Biochemist: The target is the pyocin activator protein PrtN: MNTPFLLIAMYDARAVIPIEWVARDFFSHLTAEKLVRKISAGDIALPLVRIEDSARCAKGVALLDLAAYIDRRVEAARKECQQLTGQG

The starting binder is a nanobody, numbered sequentially rather than by an antibody scheme: QVQLVESGGGLVQAGGSLRLSCAASGFTAPILIMAWYRQAPGKEREWVAAIFAASGRAKYADSVKGRFTISRDNAKNTVYLQMNSLKPEDTAVYYCYVLGDGGYWGQGTQVTVSA

Predicted complex (target, then binder):
């Protein structure tokens, strides 16, 4: 599984990736605000890190949680695709 | 089925240039990241460069910054690595890696830089 190592390289080993960067790089159909709403509503299973307990605080996603989320989505897509080539 | 077709490797003198290509096909979900890695004899495979498919933002290993440029053709799902000012230390098998509906490696293309 290469995803966490690749993200470490691409995000300069940041532990928490700003939500604006997550939206830009992986959810380009959403604004950062819409991404936060979808995460908070449970529509996107990605833990949100808040710097403080205010609704307007800086928000982000732990790099390892982002990697795990990507790998879960990739695995789900792979299972859906396997009818063409077999189960993996 | 997913296929990655690499090309552009070869033998070149120090100071020269090569352009690697990797054409990706068969993905059923959007490609997320395209990257290049390399492995010199007796060494571990190392990351060289990557590009976010959505934003087009590129990142480079320190050893190649200023000499290599990663780019992509969105319409063709093809990633390129322009390698300039090549050094003997750049000699390696270069691998394409594409993350989309899975993580896939190319077969590798040999780059040899002679003194």
């Amino acid at each position: 599984m290469n995803t966490p190592f690749l993200l470490i390289a691409m995000y300069d080993a940041r532990a928490v990736i700003p939500i604006e960067w997550v939206a830009r790089d992986f959810f380009s159909h959403l604004t950062a605000e819409k991404l936060v709403r979808k995460i908070s509503a449970g529509d996107i299973a990605l833990p949100l890190v808040r710097i403080e307990d205010s609704a307007r605080c800086a928000k982000g996603v732990a790099l390892l949680d982002l990697a795990a989320y990507i790998d879960r989505r990739v695995e789900a897509a792979r299972k859906e695709c396997q009818q063409l080539t077999g189960q993996g | 089925q997913v296929q990655l077709v690499e090309s552009g490797g070869g033998l070149v003198q120090a100071g020269g240039s090569l352009r690697l290509s990797c054409a990706a096909s068969g993905f059923t979900a959007p490609i997320l990241i395209m990257a290049w890695y390399r492995q010199a004899p007796g060494k571990e495979r190392e990351w060289v460069a990557a590009i976010f498919a959505a934003s087009g933002r590129a990142k480079y290993a320190d050893s190649v910054k200023g000499r290599f440029t990663i780019s992509r053709d969105n319409a063709k799902n093809t990633v390129y690595l322009q390698m300039n000012s090549l050094k003997p230390e750049d000699t390696a098998v270069y691998y394409c890696y594409v993350l989309g509906d899975g993580g896939y490696w190319g077969q590798g293309t040999q780059v040899t830089v002679s003194a």

Where does it sit?

Structural biologist: On a mostly helical surface, where target L6, A9, M10 and F26 form a hydrophobic patch flanked by D12, R24 and D25. The nanobody's CDR3 reaches toward target I70, V74, A77, R78 and C81. Every structure and outcome here is a computer prediction, not a measurement. Each design is compared with the reference, the best so far.

Biochemist: Do F52I and Y97I together weaken the interaction?

Structural biologist: Yes, the predicted interaction is far weaker, with no reliable pose. In the reference, F52 in CDR2 lies against target M10, Y11, D25 and F26, and Y97 in CDR3 against N2 and L6. Both rings go at once, so this design cannot separate their effects.

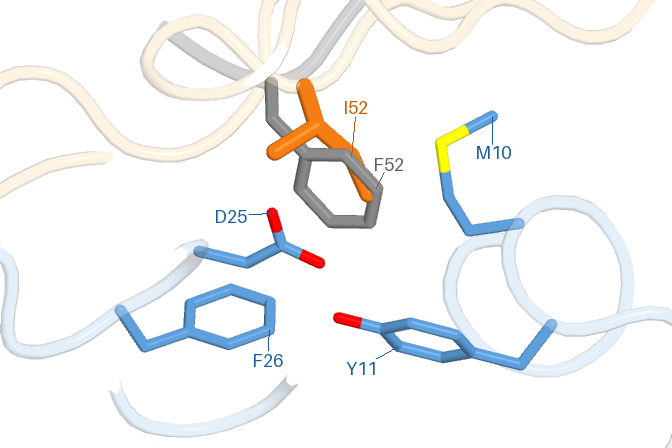
F52I beside target M10, Y11, D25 and F26, with the old side chain gray, the new orange and the target blue. Throughout, dashed lines are the polar contacts of just the one model drawn; the discussion ignores those that don't recur across predictions.

Biochemist: Would ordering S55L give me a better binder?

Structural biologist: No, a worse one is predicted. S55 in CDR2 touches target R24 and hydrogen-bonds to D25. Leucine keeps R24 and reaches S28, but has no hydroxyl, and the lost bond probably outweighs the added contact.

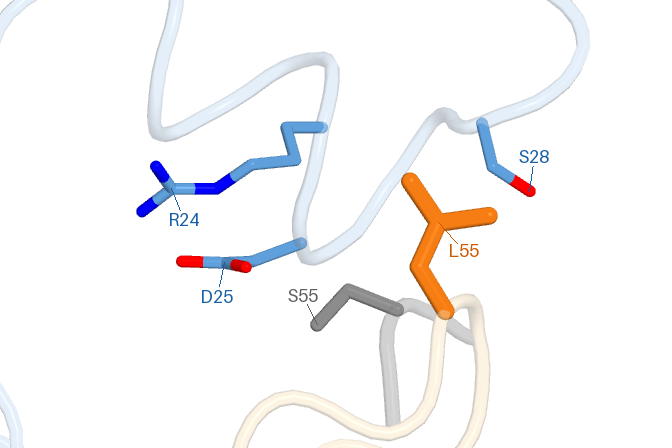
S55L with target R24, D25 and S28.

Biochemist: Does A50F sacrifice binding strength?

Structural biologist: Yes, predicted strength falls sharply, and the binder has no dependable placement. A50 in CDR2 sits directly against target M10, presumably leaving no room for a ring.

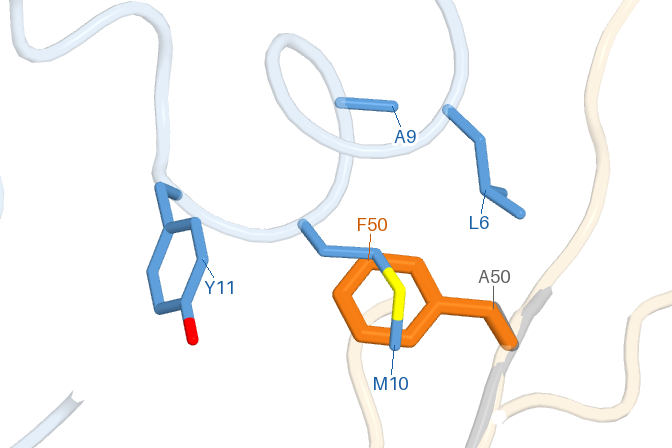
A50F, overlaid on the reference pose, with target L6, A9, M10 and Y11.

Biochemist: Does F52P with L99I weaken the interaction?

Structural biologist: Yes, greatly in the prediction, which finds no convincing complex. Proline replaces the ring over target M10 and may distort the CDR2 backbone. L99 in CDR3 only grazes target T3, I70 and V74, and isoleucine moves its branch toward the backbone. Either edit could be responsible.

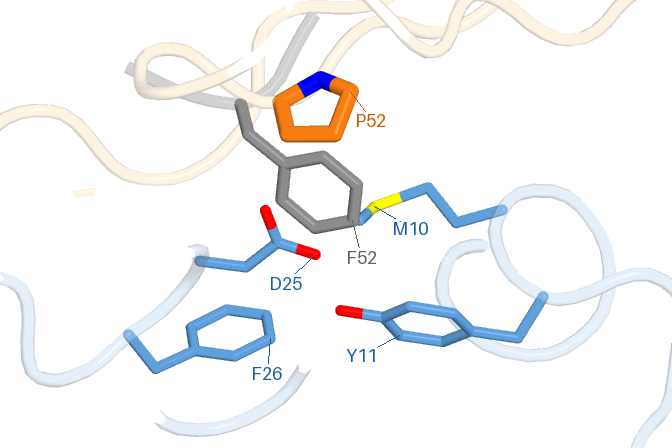
F52P with target M10, Y11, D25 and F26.

Biochemist: Would L99F with G102V be a better order?

Structural biologist: No, that is predicted to be a far worse binder, without a settled pose. L99 and G102 both lie lightly against target V74. Enlarging both may crowd CDR3 against that helix.

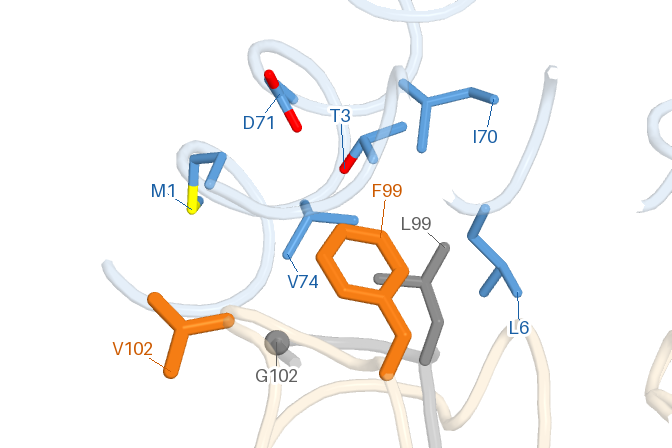
L99F and G102V with target T3, L6, I70 and V74.

Biochemist: Does A54R cost binding strength?

Structural biologist: Yes, predicted strength drops. A54 in CDR2 skims target R24, D25 and S28, while arginine brushes D25, F26, S28 and H29 without forming a salt bridge. Binder T28 gains target C81, but binder I33 loses target F26 and framework Y37 loses its hydrogen bond to N2, suggesting an unhelpful shift.

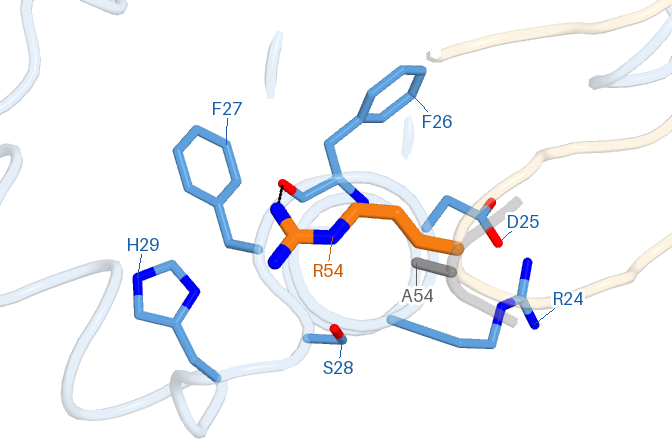
A54R with target R24, D25, F26, S28 and H29.

Biochemist: Does S55D weaken the interaction?

Structural biologist: Yes, severely, according to the model, and no trustworthy pose remains. Aspartate puts a negative charge where serine hydrogen-bonds to target D25. Repulsion likely outweighs any attraction to neighboring R24.

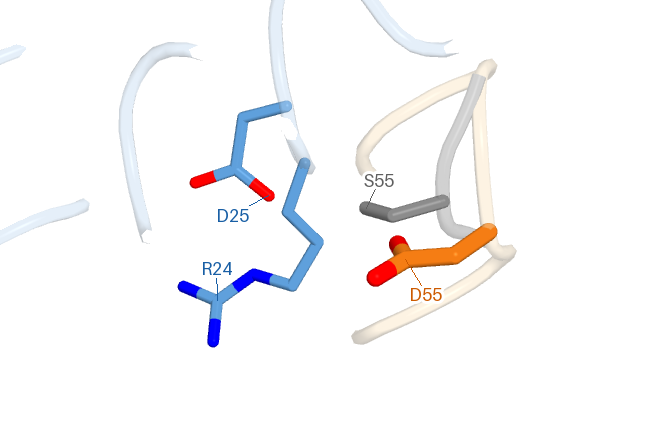
S55D with target R24 and D25.

Biochemist: Would ordering F52I alone give me a better binder?

Structural biologist: Yes, a better one is predicted, and it becomes the reference. Isoleucine keeps target M10 and D25 but gives up Y11 and F26. Binder I33 and A50 lose M10, while R57 gains a hydrogen bond to its backbone, W47 gains target F5 and T28 gains C81. The smaller side chain may let the binder settle differently. This also points to Y97I as the trouble in the earlier pair.

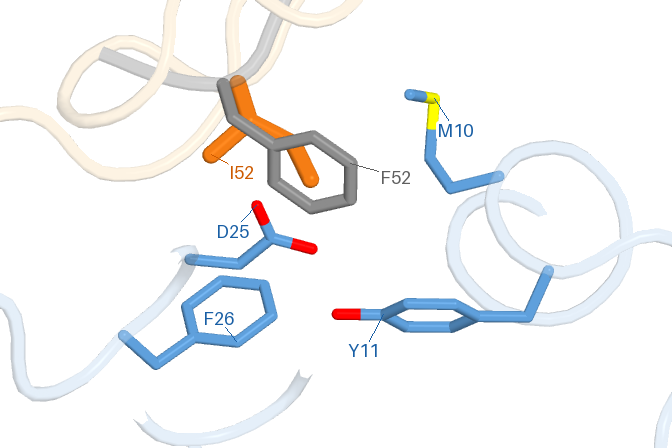
F52I with target M10, Y11, D25 and F26.

Biochemist: Do I33Y and Y97F sacrifice strength?

Structural biologist: Yes, a great deal of predicted strength, along with any clear pose. I33 in CDR1 rests on target L6 and F26, where tyrosine may be too large. Y97 lies against N2 and L6, and phenylalanine removes its hydroxyl. The effects can't be separated.

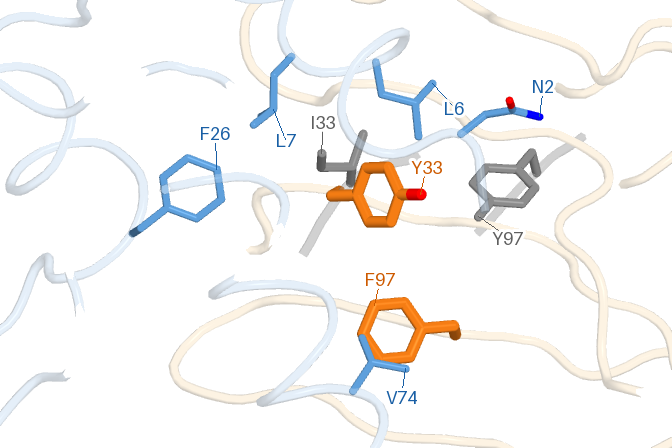
I33Y and Y97F with target N2, L6, L7 and F26.

Biochemist: Does I52L weaken the interaction?

Structural biologist: No, the predicted interaction is essentially unaffected. Leucine keeps target M10 and D25 and adds F26, so either aliphatic shape seems to fit. The reference keeps I52.

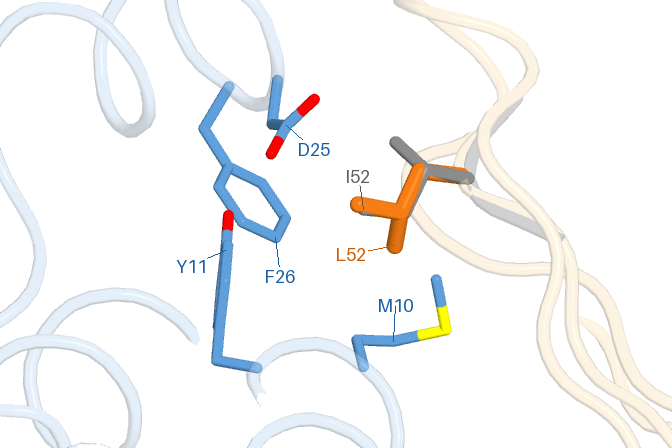
I52L with target M10, Y11, D25 and F26.

Biochemist: Would I get a better binder by ordering Y104R?

Structural biologist: Yes, the model favors it, and it is the new reference. Y104, at the end of CDR3, hardly reaches target R78, whereas arginine lies against it despite their like charges. L99 firms up on target T3 and G102 gains a backbone-to-backbone hydrogen bond with V74, though binder T28 loses C81. Better seating of CDR3 is the likely benefit.

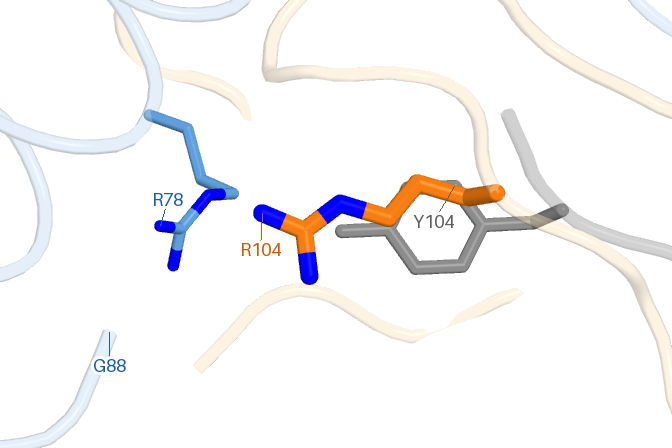
Y104R with target R78 and G88.

Biochemist: Does G100S sacrifice binding strength?

Structural biologist: Yes, the predicted loss is large. G100 in CDR3 skims target V74 and A77, and serine retains only a faint touch on V74. Both the L99 contact and the G102 hydrogen bond with V74 disappear, so the loop may need glycine's flexibility or small size.

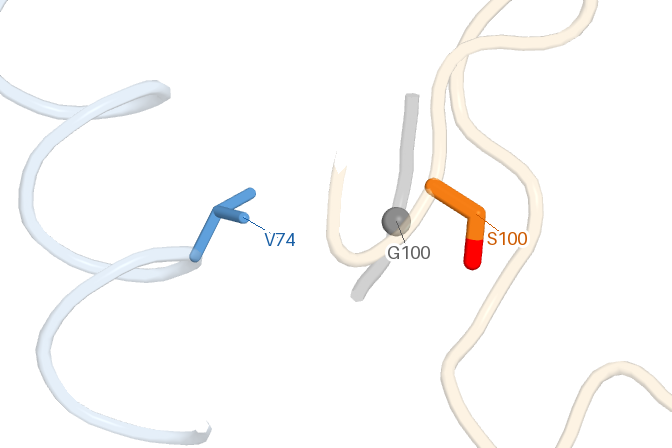
G100S with target V74.

Biochemist: Does I33W weaken the interaction?

Structural biologist: Yes, the modelled interaction is much weaker. Tryptophan keeps target L6 and F26 and adds T3 and L7, while L99 loses T3. Binder Q1 and R104 also reach target Q87 and G88. These contacts don't readily explain the drop, though the bulky ring may displace CDR3.

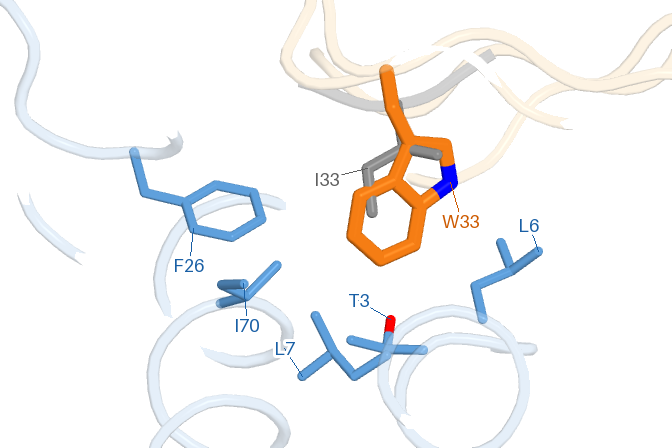
I33W with target T3, L6, L7, F26 and I70.

Biochemist: Would ordering I33L with G100L improve on what I have?

Structural biologist: No, expect a far worse binder. L33 holds target L6 but loses F26, and L100 only brushes V74. L99 loses T3, and the G102 hydrogen bond goes again. That resembles G100S, so replacing glycine may be enough, but I33L could contribute.

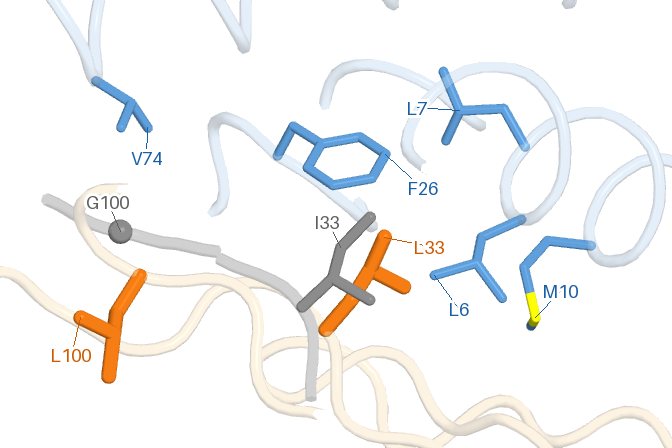
I33L and G100L with target L6, L7, M10, F26 and V74.

Biochemist: Do I52P and G102D give up binding strength?

Structural biologist: Yes, predicted strength collapses, and the placement becomes uncertain. Proline could disturb the contact I52 makes with target M10 and D25. Aspartate adds bulk and charge where the G102 backbone bonds to V74. Neither edit is isolated.

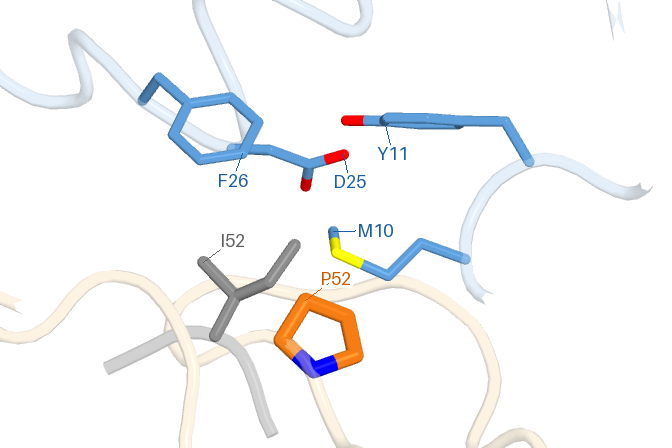
I52P with target M10, Y11, D25 and F26.

Biochemist: Does A54S with G102V weaken the interaction?

Structural biologist: Yes, drastically in the model, which gives no credible pose. Serine is a modest change where A54 grazes target R24, D25 and S28. I suspect valine more, since it could upset the backbone bond to V74, but this pair can't prove that.

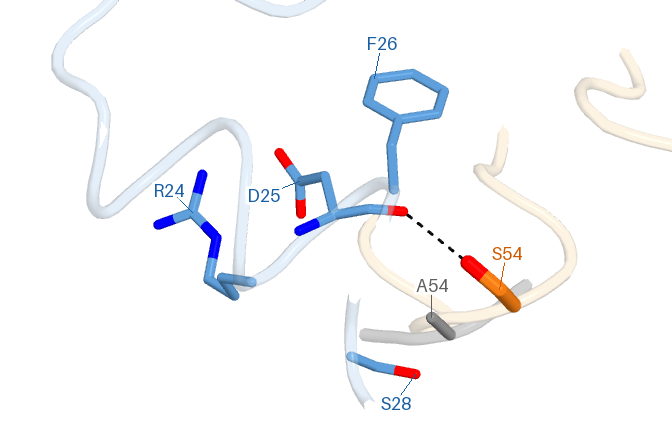
A54S with target R24, D25, F26 and S28.

Biochemist: Would ordering G26M with D101Q give me a better binder?

Structural biologist: Yes, it is predicted to be better, and both edits enter the reference. Binder G26 in CDR1 grazes target C81, while methionine makes no steady contact. D101 in CDR3 only skims V74, A77, R78 and C81, whereas the longer, neutral glutamine settles against A77, R78 and C81. That suggests D101Q matters more, though neither appears alone.

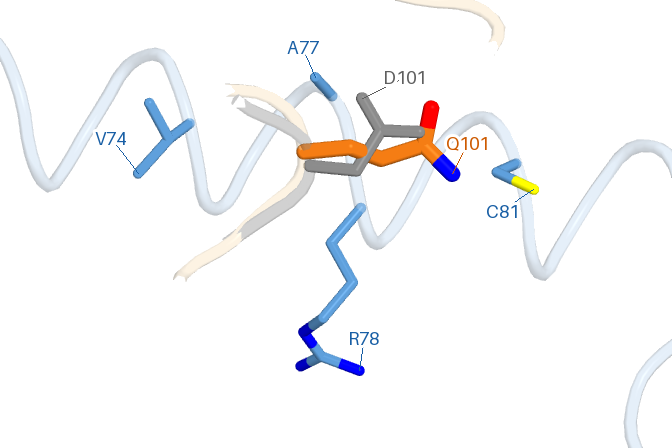
D101Q with target V74, A77, R78 and C81.

Biochemist: Do L99R and G100L sacrifice strength?

Structural biologist: Yes, heavily by prediction, with no well-defined complex. L99 now nestles against target T3, I70 and V74, a largely nonpolar spot that probably suits a charge poorly. G100L also removes the glycine beside V74, so both edits are suspect.

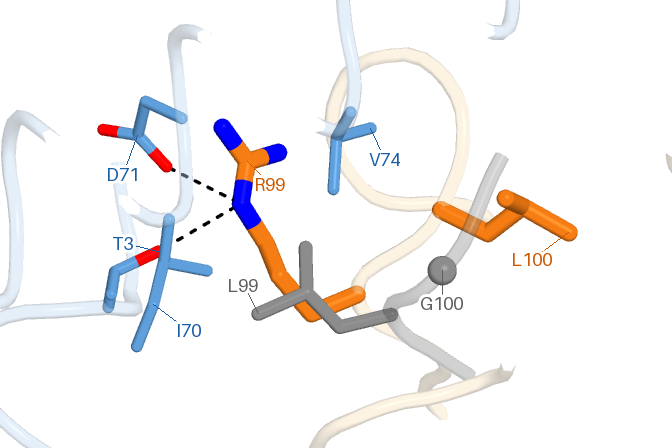
L99R and G100L with target T3, I70, D71 and V74.

Biochemist: Does A54S with R57Q weaken the interaction?

Structural biologist: Yes, the predicted interaction weakens. S54 gains a hydrogen bond to the target D25 backbone, and S55 moves against D25. But R57 in CDR2 supplies a salt bridge to D25 and both touches and hydrogen-bonds to M10, while glutamine keeps only the R24 contact. Those losses likely outweigh relief from the like charge of R24.

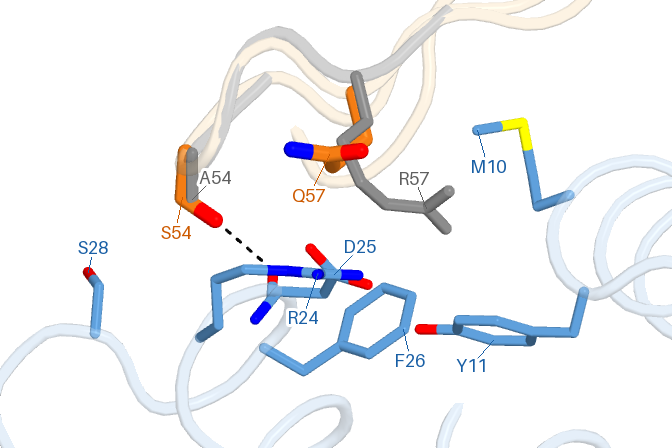
R57Q and A54S with target M10, R24, D25 and S28.

Biochemist: Which design is best overall?

Structural biologist: The one carrying G26M, F52I, D101Q and Y104R, predicted to be far better than the start, with a confidently modelled interface: QVQLVESGGGLVQAGGSLRLSCAASMFTAPILIMAWYRQAPGKEREWVAAIIAASGRAKYADSVKGRFTISRDNAKNTVYLQMNSLKPEDTAVYYCYVLGQGGRWGQGTQVTVSA

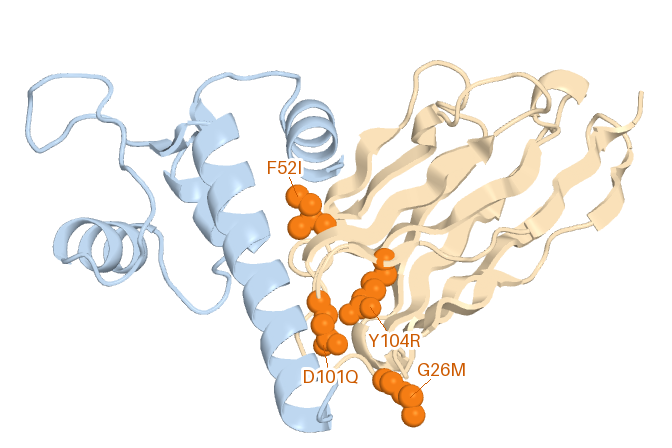
The final complex, with the target pale blue, the binder pale orange and side chains that differ from the start as orange spheres.

Biochemist: What does this target want from a binder?

Structural biologist: The predictions favor moderately sized hydrophobic side chains on its nonpolar patch: I33 against target L6 and F26, and isoleucine or leucine at 52 against M10, with a small residue at 50. Aromatic W47 covers target F5 and A9, and Y97 covers N2 and L6. At the charged edge, they favor the S55 hydroxyl and positive R57 for target D25, with K59 pairing with D12.

In CDR3, they favor L99 against target T3, I70 and V74, glycine at 100 and probably 102, and probably glutamine at 101 against A77, R78 and C81. Arginine at 104 helps too, perhaps indirectly, as it is not among the final design's main contacts.

They disfavor large rings at 33 or 50, arginine at 54, and leucine or especially aspartate at 55. Proline at 52 and replacements at 97, 99 or 102 also look risky, though those appear only in paired edits.